# Side-chain replacements in a minibinder against a bacterial EthD domain-containing protein

The site on this bacterial EthD domain-containing protein posed a mixed chemical problem. Hydrophobic side chains lay among charged residues and exposed backbone groups, spread over helices, strands and loops. A binder must cover such nonpolar patches without crowding them, while supplying hydrogen bonds to the polar groups that it takes out of water.

Target sequence: MRLTLLKRMLLLLLFAAWQQAQAQNNPASKDYLTIENYYKVKWGFAGEFIDLWKANHYPLLKKAMEKGDIIRVTTEVPMLHAGEDTRWDFRVTIVFKSAVQAFDANLTRPYKKQLYPDTAKLRKDEQHRFELLISHWDVLTDKIDLND

Starting sequence of the 80-residue minibinder: SFRFLTPLERKLNKFAVKVAVQLQQEFGPGGDPVEFLRLFKEYLRELVAASGDAEVQALLDEKDAADDDEDDEDNEPFWA

Every structure, gain, loss and neutral result here was estimated by computation, not measured. Each variant was built on the best design so far, called the template, and compared with it.

1. For F to Y at position 78, the predicted binding outlook was positive. In this binder loop, phenylalanine had rested against target L61, F96, L107 and T108, with a backbone hydrogen bond to H57. Tyrosine kept all but the L61 contact, touched target A102 and hydrogen-bonded to the backbone of Q101 and A102. Its hydroxyl plausibly helped by satisfying polar groups beside a hydrophobic patch. Elsewhere, binder E76 reached target F130, and binder N13 lost its bond to the target D31 backbone. This variant became the template.

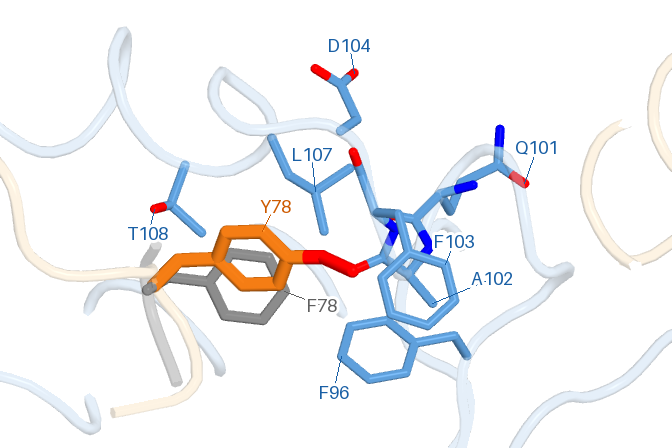
F to Y at position 78, with the old side chain gray, the new one orange, and target F96, Q101, A102, F103, D104, L107 and T108 blue. The close-ups each come from a single predicted structure, whose polar contacts are dashed; the text follows the consensus of the predictions, so the two can differ.

2. The computed binding call for P to G at position 29 was essentially no change. The loop proline had no consistent partner, whereas glycine made a backbone-to-backbone hydrogen bond with target D138. Binder Y78 also picked up target L61, but binder R3 left target I71 and binder D74 lost its salt bridge to target K112. These gains and losses may have cancelled out. The template stayed as it was.

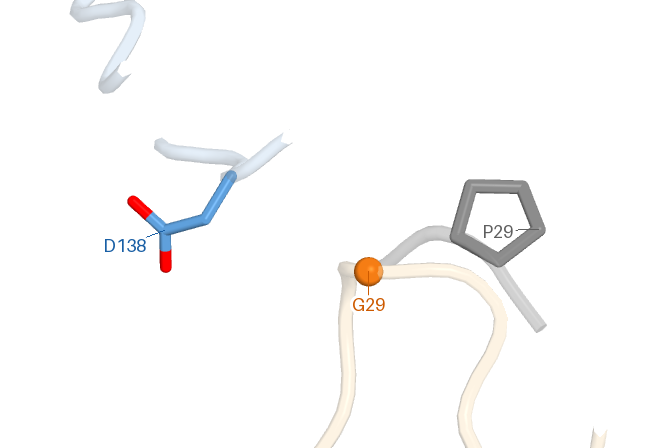
P to G at position 29, beside target D138.

3. Carrying F to M at position 2 and A to G at position 16, the binder was expected to attach less firmly. In the opening loop, M2 kept the backbone hydrogen bond to target K97 but lacked the ring's contact with G68. In helix 1, A16 had sat against target A99 and V100, while glycine only grazed A99, and the binder shifted on the target. Glycine removes a methyl group and tends to destabilize helices, but the loss could not be assigned to either replacement alone. Neither was kept.

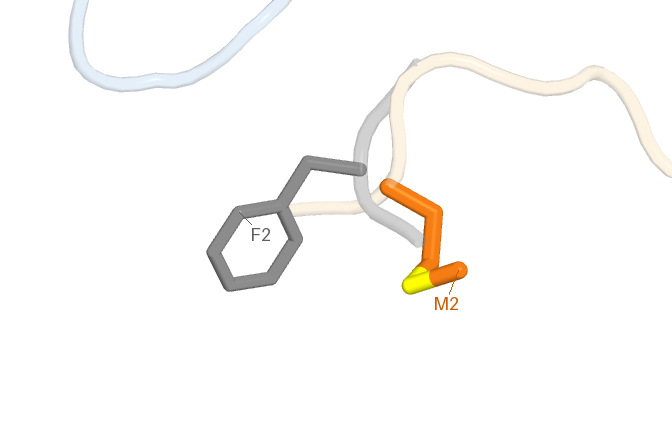
F to M at position 2, with the old binder overlaid on the new pose and no target residue near enough to draw.

4. The variant with R to Y at position 10 and Y to W at position 78 lost a great deal of predicted affinity. R10, in binder helix 1, had formed a salt bridge with target D31, and binder Y78 had combined ring packing with bonds to the target Q101 and A102 backbone. The variant could not be placed reliably, so its new contacts were unknown. Removing the positive charge, exchanging the phenol for a larger indole, or both could have been responsible. The template was retained.

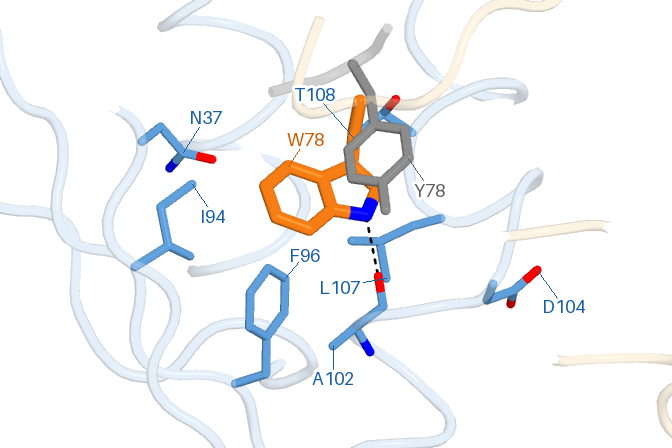
Y to W at position 78, among target N37, I94, F96, A102, D104, L107 and T108.

5. For A to L at position 16 with Q to H at position 24, modelled binding was far lower. Both sat in binder helix 1, where A16 had met target A99 and V100 and Q24 had lain against target L140. No dependable bound arrangement emerged. Leucine may have been too large for a place where the helix ran close to the target, although histidine could also have contributed. Both replacements were dropped.

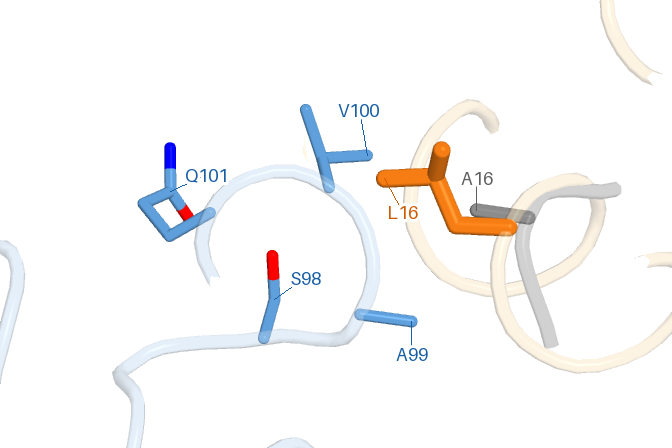
A to L at position 16, overlaid on the template's pose near target S98, A99, V100 and Q101.

6. With E to W at position 70 and E to K at position 76, the computed outlook for binding was negative. Both lay in the binder's long final loop, and neither residue at position 70 held a lasting target contact. K76 still touched target F130 and removed the like-charge pairing with target E126, which would ordinarily be favorable. Binder N13 regained its bond to the target D31 backbone, while binder R3 and Y78 lost contact with target I71 and T108, respectively. These mixed changes did not clearly explain the decline, and the variant was set aside.

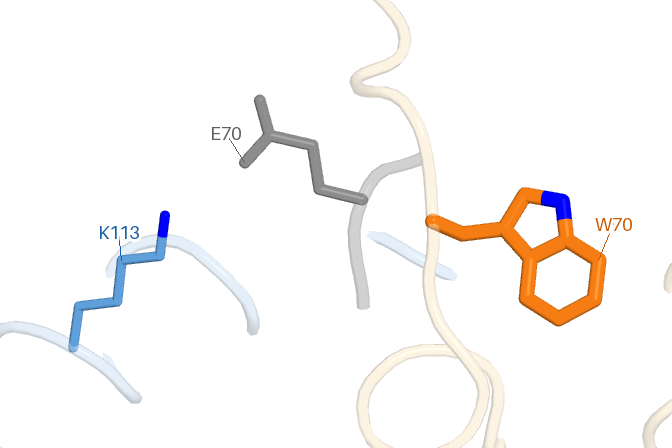
E to W at position 70, near target K113.

7. The prediction for F to W at position 2 was about the same binding. Tryptophan preserved the loop's backbone hydrogen bond to target K97 and gave up the contact with target G68. A main-chain bond needs no particular side chain, and the larger ring apparently found nothing extra to cover. The template kept F2.

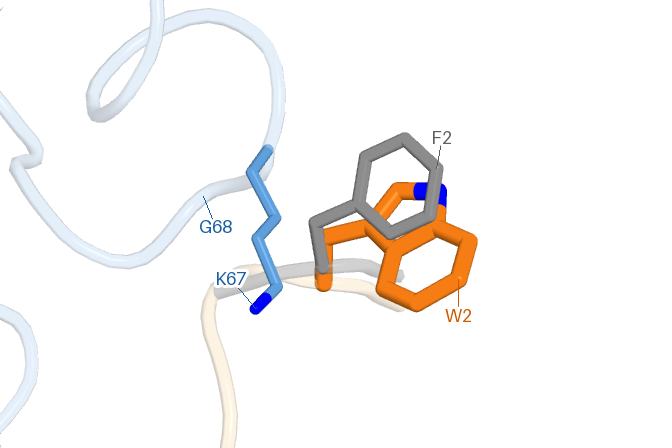
F to W at position 2, near target K67 and G68, with the old binder overlaid on the new pose.

8. Carrying F to L at position 36, the binder was predicted to attach far less firmly. F36, in helix 2, had pressed against target F103, which binder A20, L37 and F40 also surrounded in the starting design. With leucine, the binder had no trustworthy placement. Leucine is hydrophobic too, but its short, branched shape may have fitted this cluster poorly. It was not carried forward.

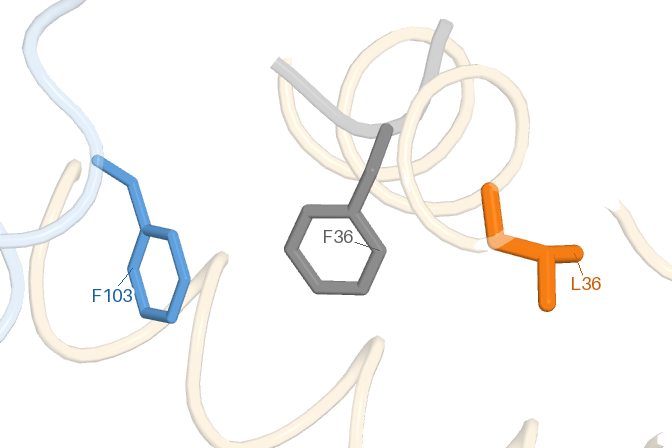
F to L at position 36, overlaid on the template's pose beside target F103.

9. The variant with N to L at position 13 lost much of its computed affinity. N13, in helix 1, had touched target S98 and hydrogen-bonded to the backbone of A99. The leucine complex was too uncertain to yield contacts. Leucine is close to asparagine in size but has no amide, so it probably left a target backbone group without a partner. The template was unchanged.

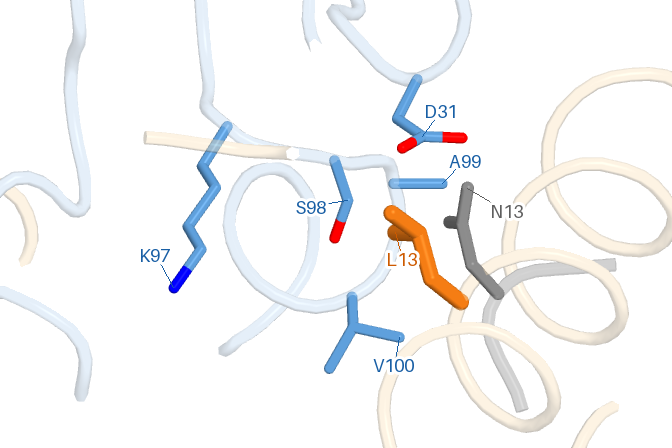
N to L at position 13, overlaid on the template's pose among target D31, K97, S98, A99 and V100.

10. For F to P at position 4 with F to M at position 36, predicted binding was higher. Binder loop residue F4 had leaned on target A28, and proline only brushed A28 and K97. In helix 2, methionine made lighter contact with target F103 than the ring had. Other binder residues gained contacts: F2 with target I71, the R3 backbone with target K97, and R10 packing with target D31. Meanwhile binder F2 lost its bond to target K97, R3 its contact with target I71, and D74 its salt bridge to target K112. Proline may have reorganized the opening loop, and flexible methionine may have fitted where leucine had not, but neither effect was isolated. The pair entered the template.

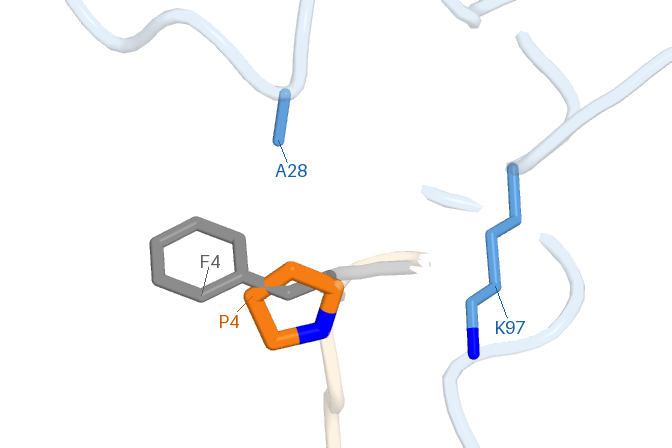
F to P at position 4, near target A28 and K97.

11. The modelled binding outlook for A to F at position 20 was strongly negative. The alanine methyl in helix 1 had sat directly against target F103, and with phenylalanine no convincing complex formed. Two aromatic rings can pack well, but here the space apparently suited a much smaller group. A20 remained.

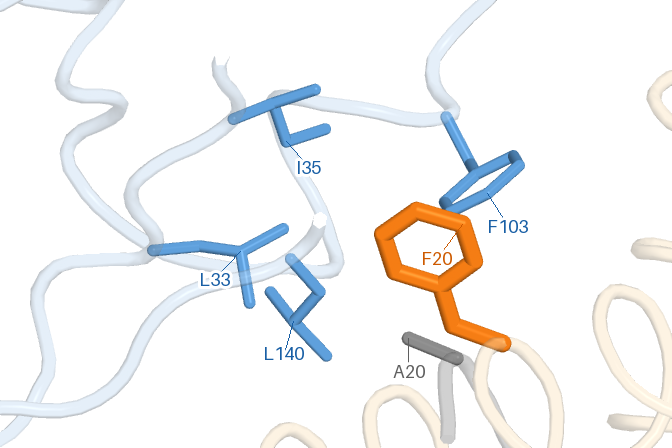
A to F at position 20, among target L33, I35, F103 and L140.

12. The computed binding call for F to L at position 2 was a loss. The loop phenylalanine had spanned target A28 and I71, whereas leucine reached only I71. The missing contact may have mattered, though that difference alone did not establish a need for a ring. The template did not change.

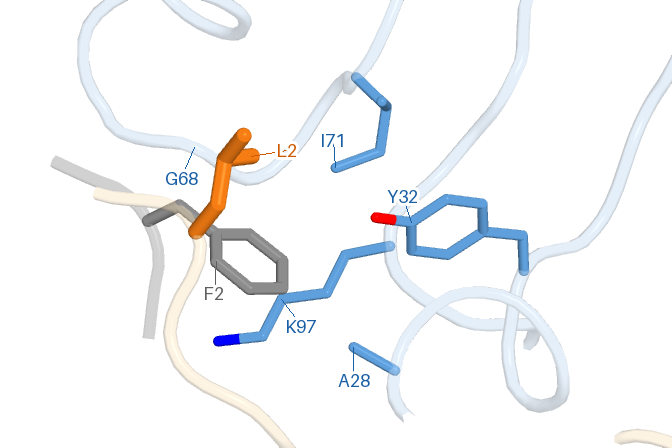
F to L at position 2, among target A28, Y32, G68, I71 and K97.

13. Carrying Y to A at position 78, the binder was expected to attach more firmly. In the current template, tyrosine no longer held its earlier contacts and only skimmed target H57 and T108. Alanine restored the backbone hydrogen bond to H57 and the packing against target F96. Next to it, binder W79 gained hydrogen bonds to target N37 and the backbone of A102. Once the ring was poorly engaged, removing it seemingly let the loop settle better, which suggested that a side chain's value depended on the rest of the design. This variant became the template.

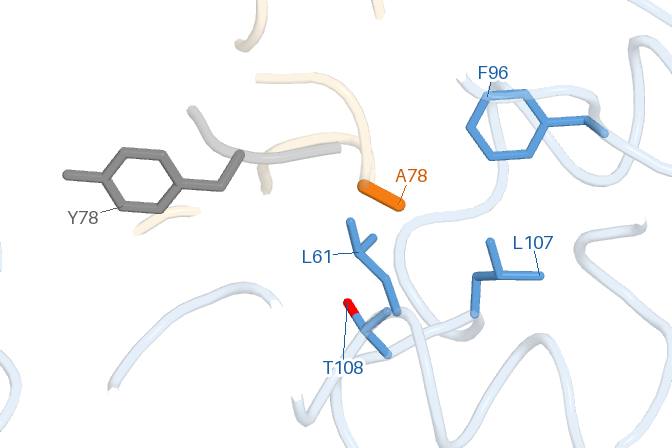
Y to A at position 78, near target L61, F96, L107 and T108, with the old binder overlaid on the new pose.

14. The variant with F to S at position 2 roughly kept its predicted affinity. Phenylalanine had covered target A28, I71 and K97. Serine instead touched target G68 and hydrogen-bonded to its backbone, while binder S1 lost a backbone bond with target E66. A polar contact apparently could stand in for the packing. Since both tryptophan and serine had been tolerated and leucine had not, size did not explain this position. The template retained F2.

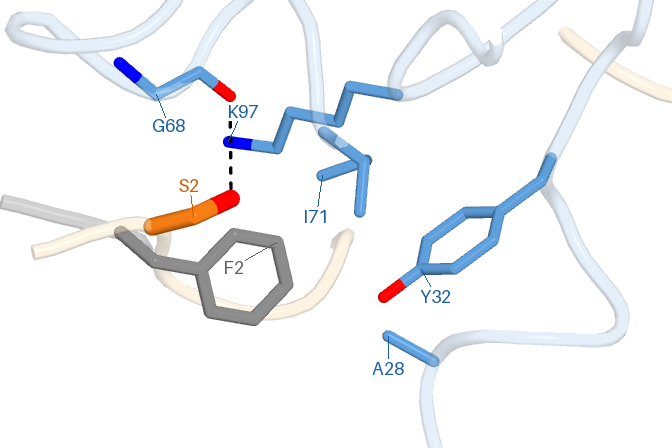
F to S at position 2, among target A28, Y32, G68, I71 and K97.

15. For P to A at position 29, computed binding was about steady. In this template, proline lay against target W137 and shared a backbone hydrogen bond with D138, and alanine did both as well. Binder S1 added a backbone bond with target K67. The loop's contacts seemed not to depend on the proline ring, and the template was left alone.

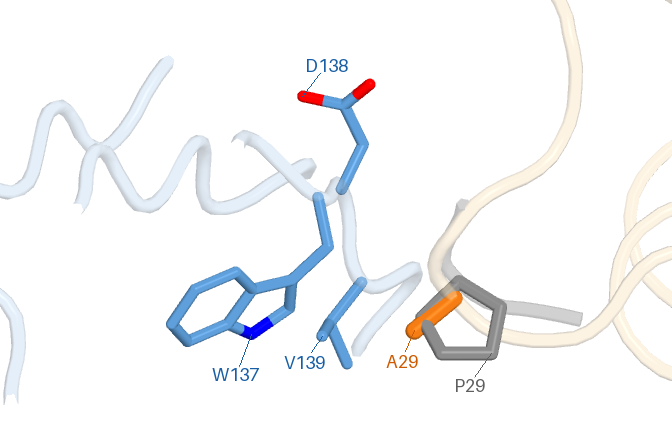
P to A at position 29, beside target W137, D138 and V139.

16. For A to W at position 16, the predicted binding outlook was sharply negative. Alanine had nestled against target A99, and the tryptophan variant found no reliable position on the target. This single replacement supported the inference that helix 1 had little room here, as the paired leucine variant had suggested. It was not kept.

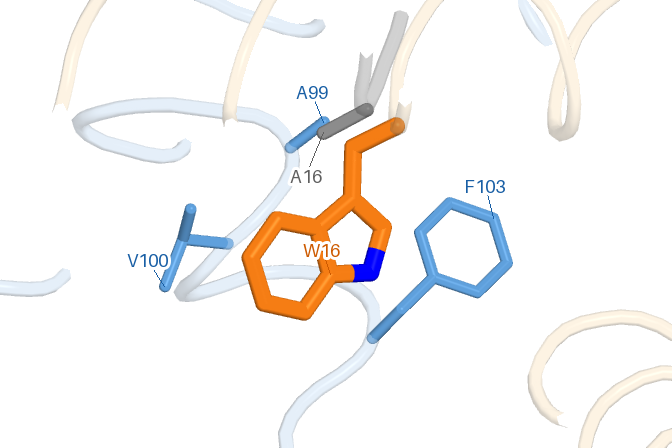
A to W at position 16, near target A99, V100 and F103.

17. The modelled call for A to F at position 20 with V to T at position 21 was a large loss of binding. In helix 1, F20 touched target L33, I35, F103 and L140, where alanine had met only F103. T21, like valine, hardly reached target L140. Binder A80 gained a backbone bond to target Y39, but binder S1, F2 and L5 lost contacts with target E66, K97 and S98, respectively. The ring may have gained local packing at the expense of the wider fit, consistent with its poor showing alone. Neither replacement was adopted.

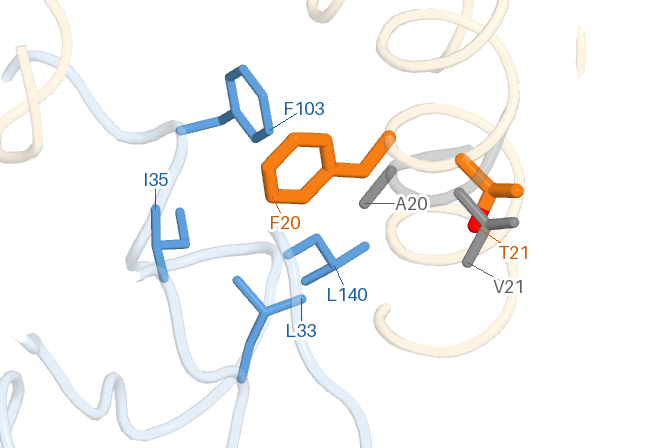
A to F at position 20 and V to T at position 21, near target L33, I35, F103 and L140.

18. Carrying W to M at position 79, the binder was predicted to attach less firmly. The loop tryptophan had packed against target I35, F96, F103 and D138, with hydrogen bonds to N37 and the A102 backbone. Methionine touched target I35, N37 and D138 and made backbone bonds to Y39 and H136, but lost both aromatic partners and the A102 bond. Binder A16 and E76 gained contacts with target V100 and H57, respectively, and binder L5 left target S98. The indole's broad face and hydrogen-bond donor were probably hard to replace, and W79 stayed.

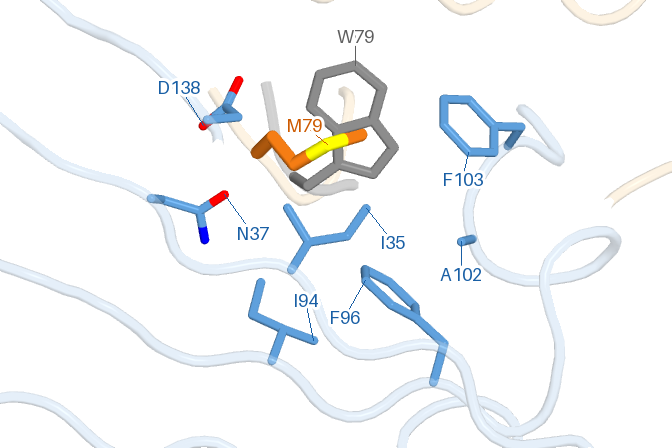
W to M at position 79, among target I35, N37, I94, F96, A102, F103 and D138.

The best design overall was variant 13, which differed from the start by F to P at position 4, F to M at position 36 and F to A at position 78. Its predicted binding was far better than that of the starting design, and its interface was modelled with confidence.

Final sequence: SFRPLTPLERKLNKFAVKVAVQLQQEFGPGGDPVEMLRLFKEYLRELVAASGDAEVQALLDEKDAADDDEDDEDNEPAWA

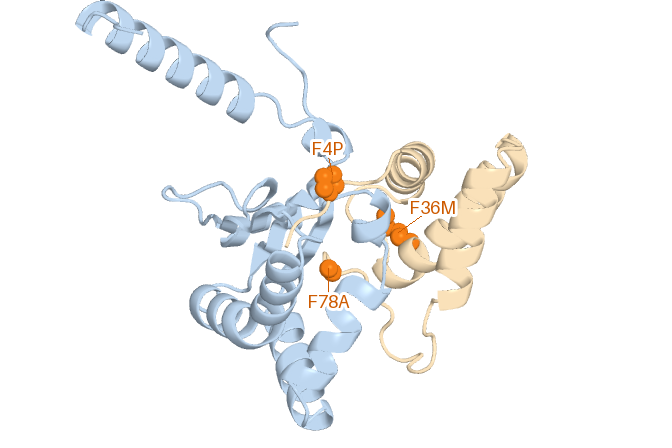
The final complex, with the target pale blue, the binder pale orange and the side chains that differ from the start as orange spheres.

The predictions favored a binder whose first helix lay close to the target, with alanine at positions 16 and 20 facing target A99 and F103, and an amide at position 13 bonding to the target backbone. The best design also kept the positive R10 opposite target D31 and the hydrophobic L37 and F40 around target F103, although none of these was varied alone. In the final loop, the predictions preferred tryptophan at position 79, reaching target F96 and F103, with a small neighbor at position 78 once P4 and M36 were present. Binder position 29 tolerated glycine or alanine, and position 2 accepted tryptophan or serine. The replacements to avoid, by these estimates, were bulky residues at positions 16 and 20, leucine at positions 2, 13 and 36, and methionine at position 79.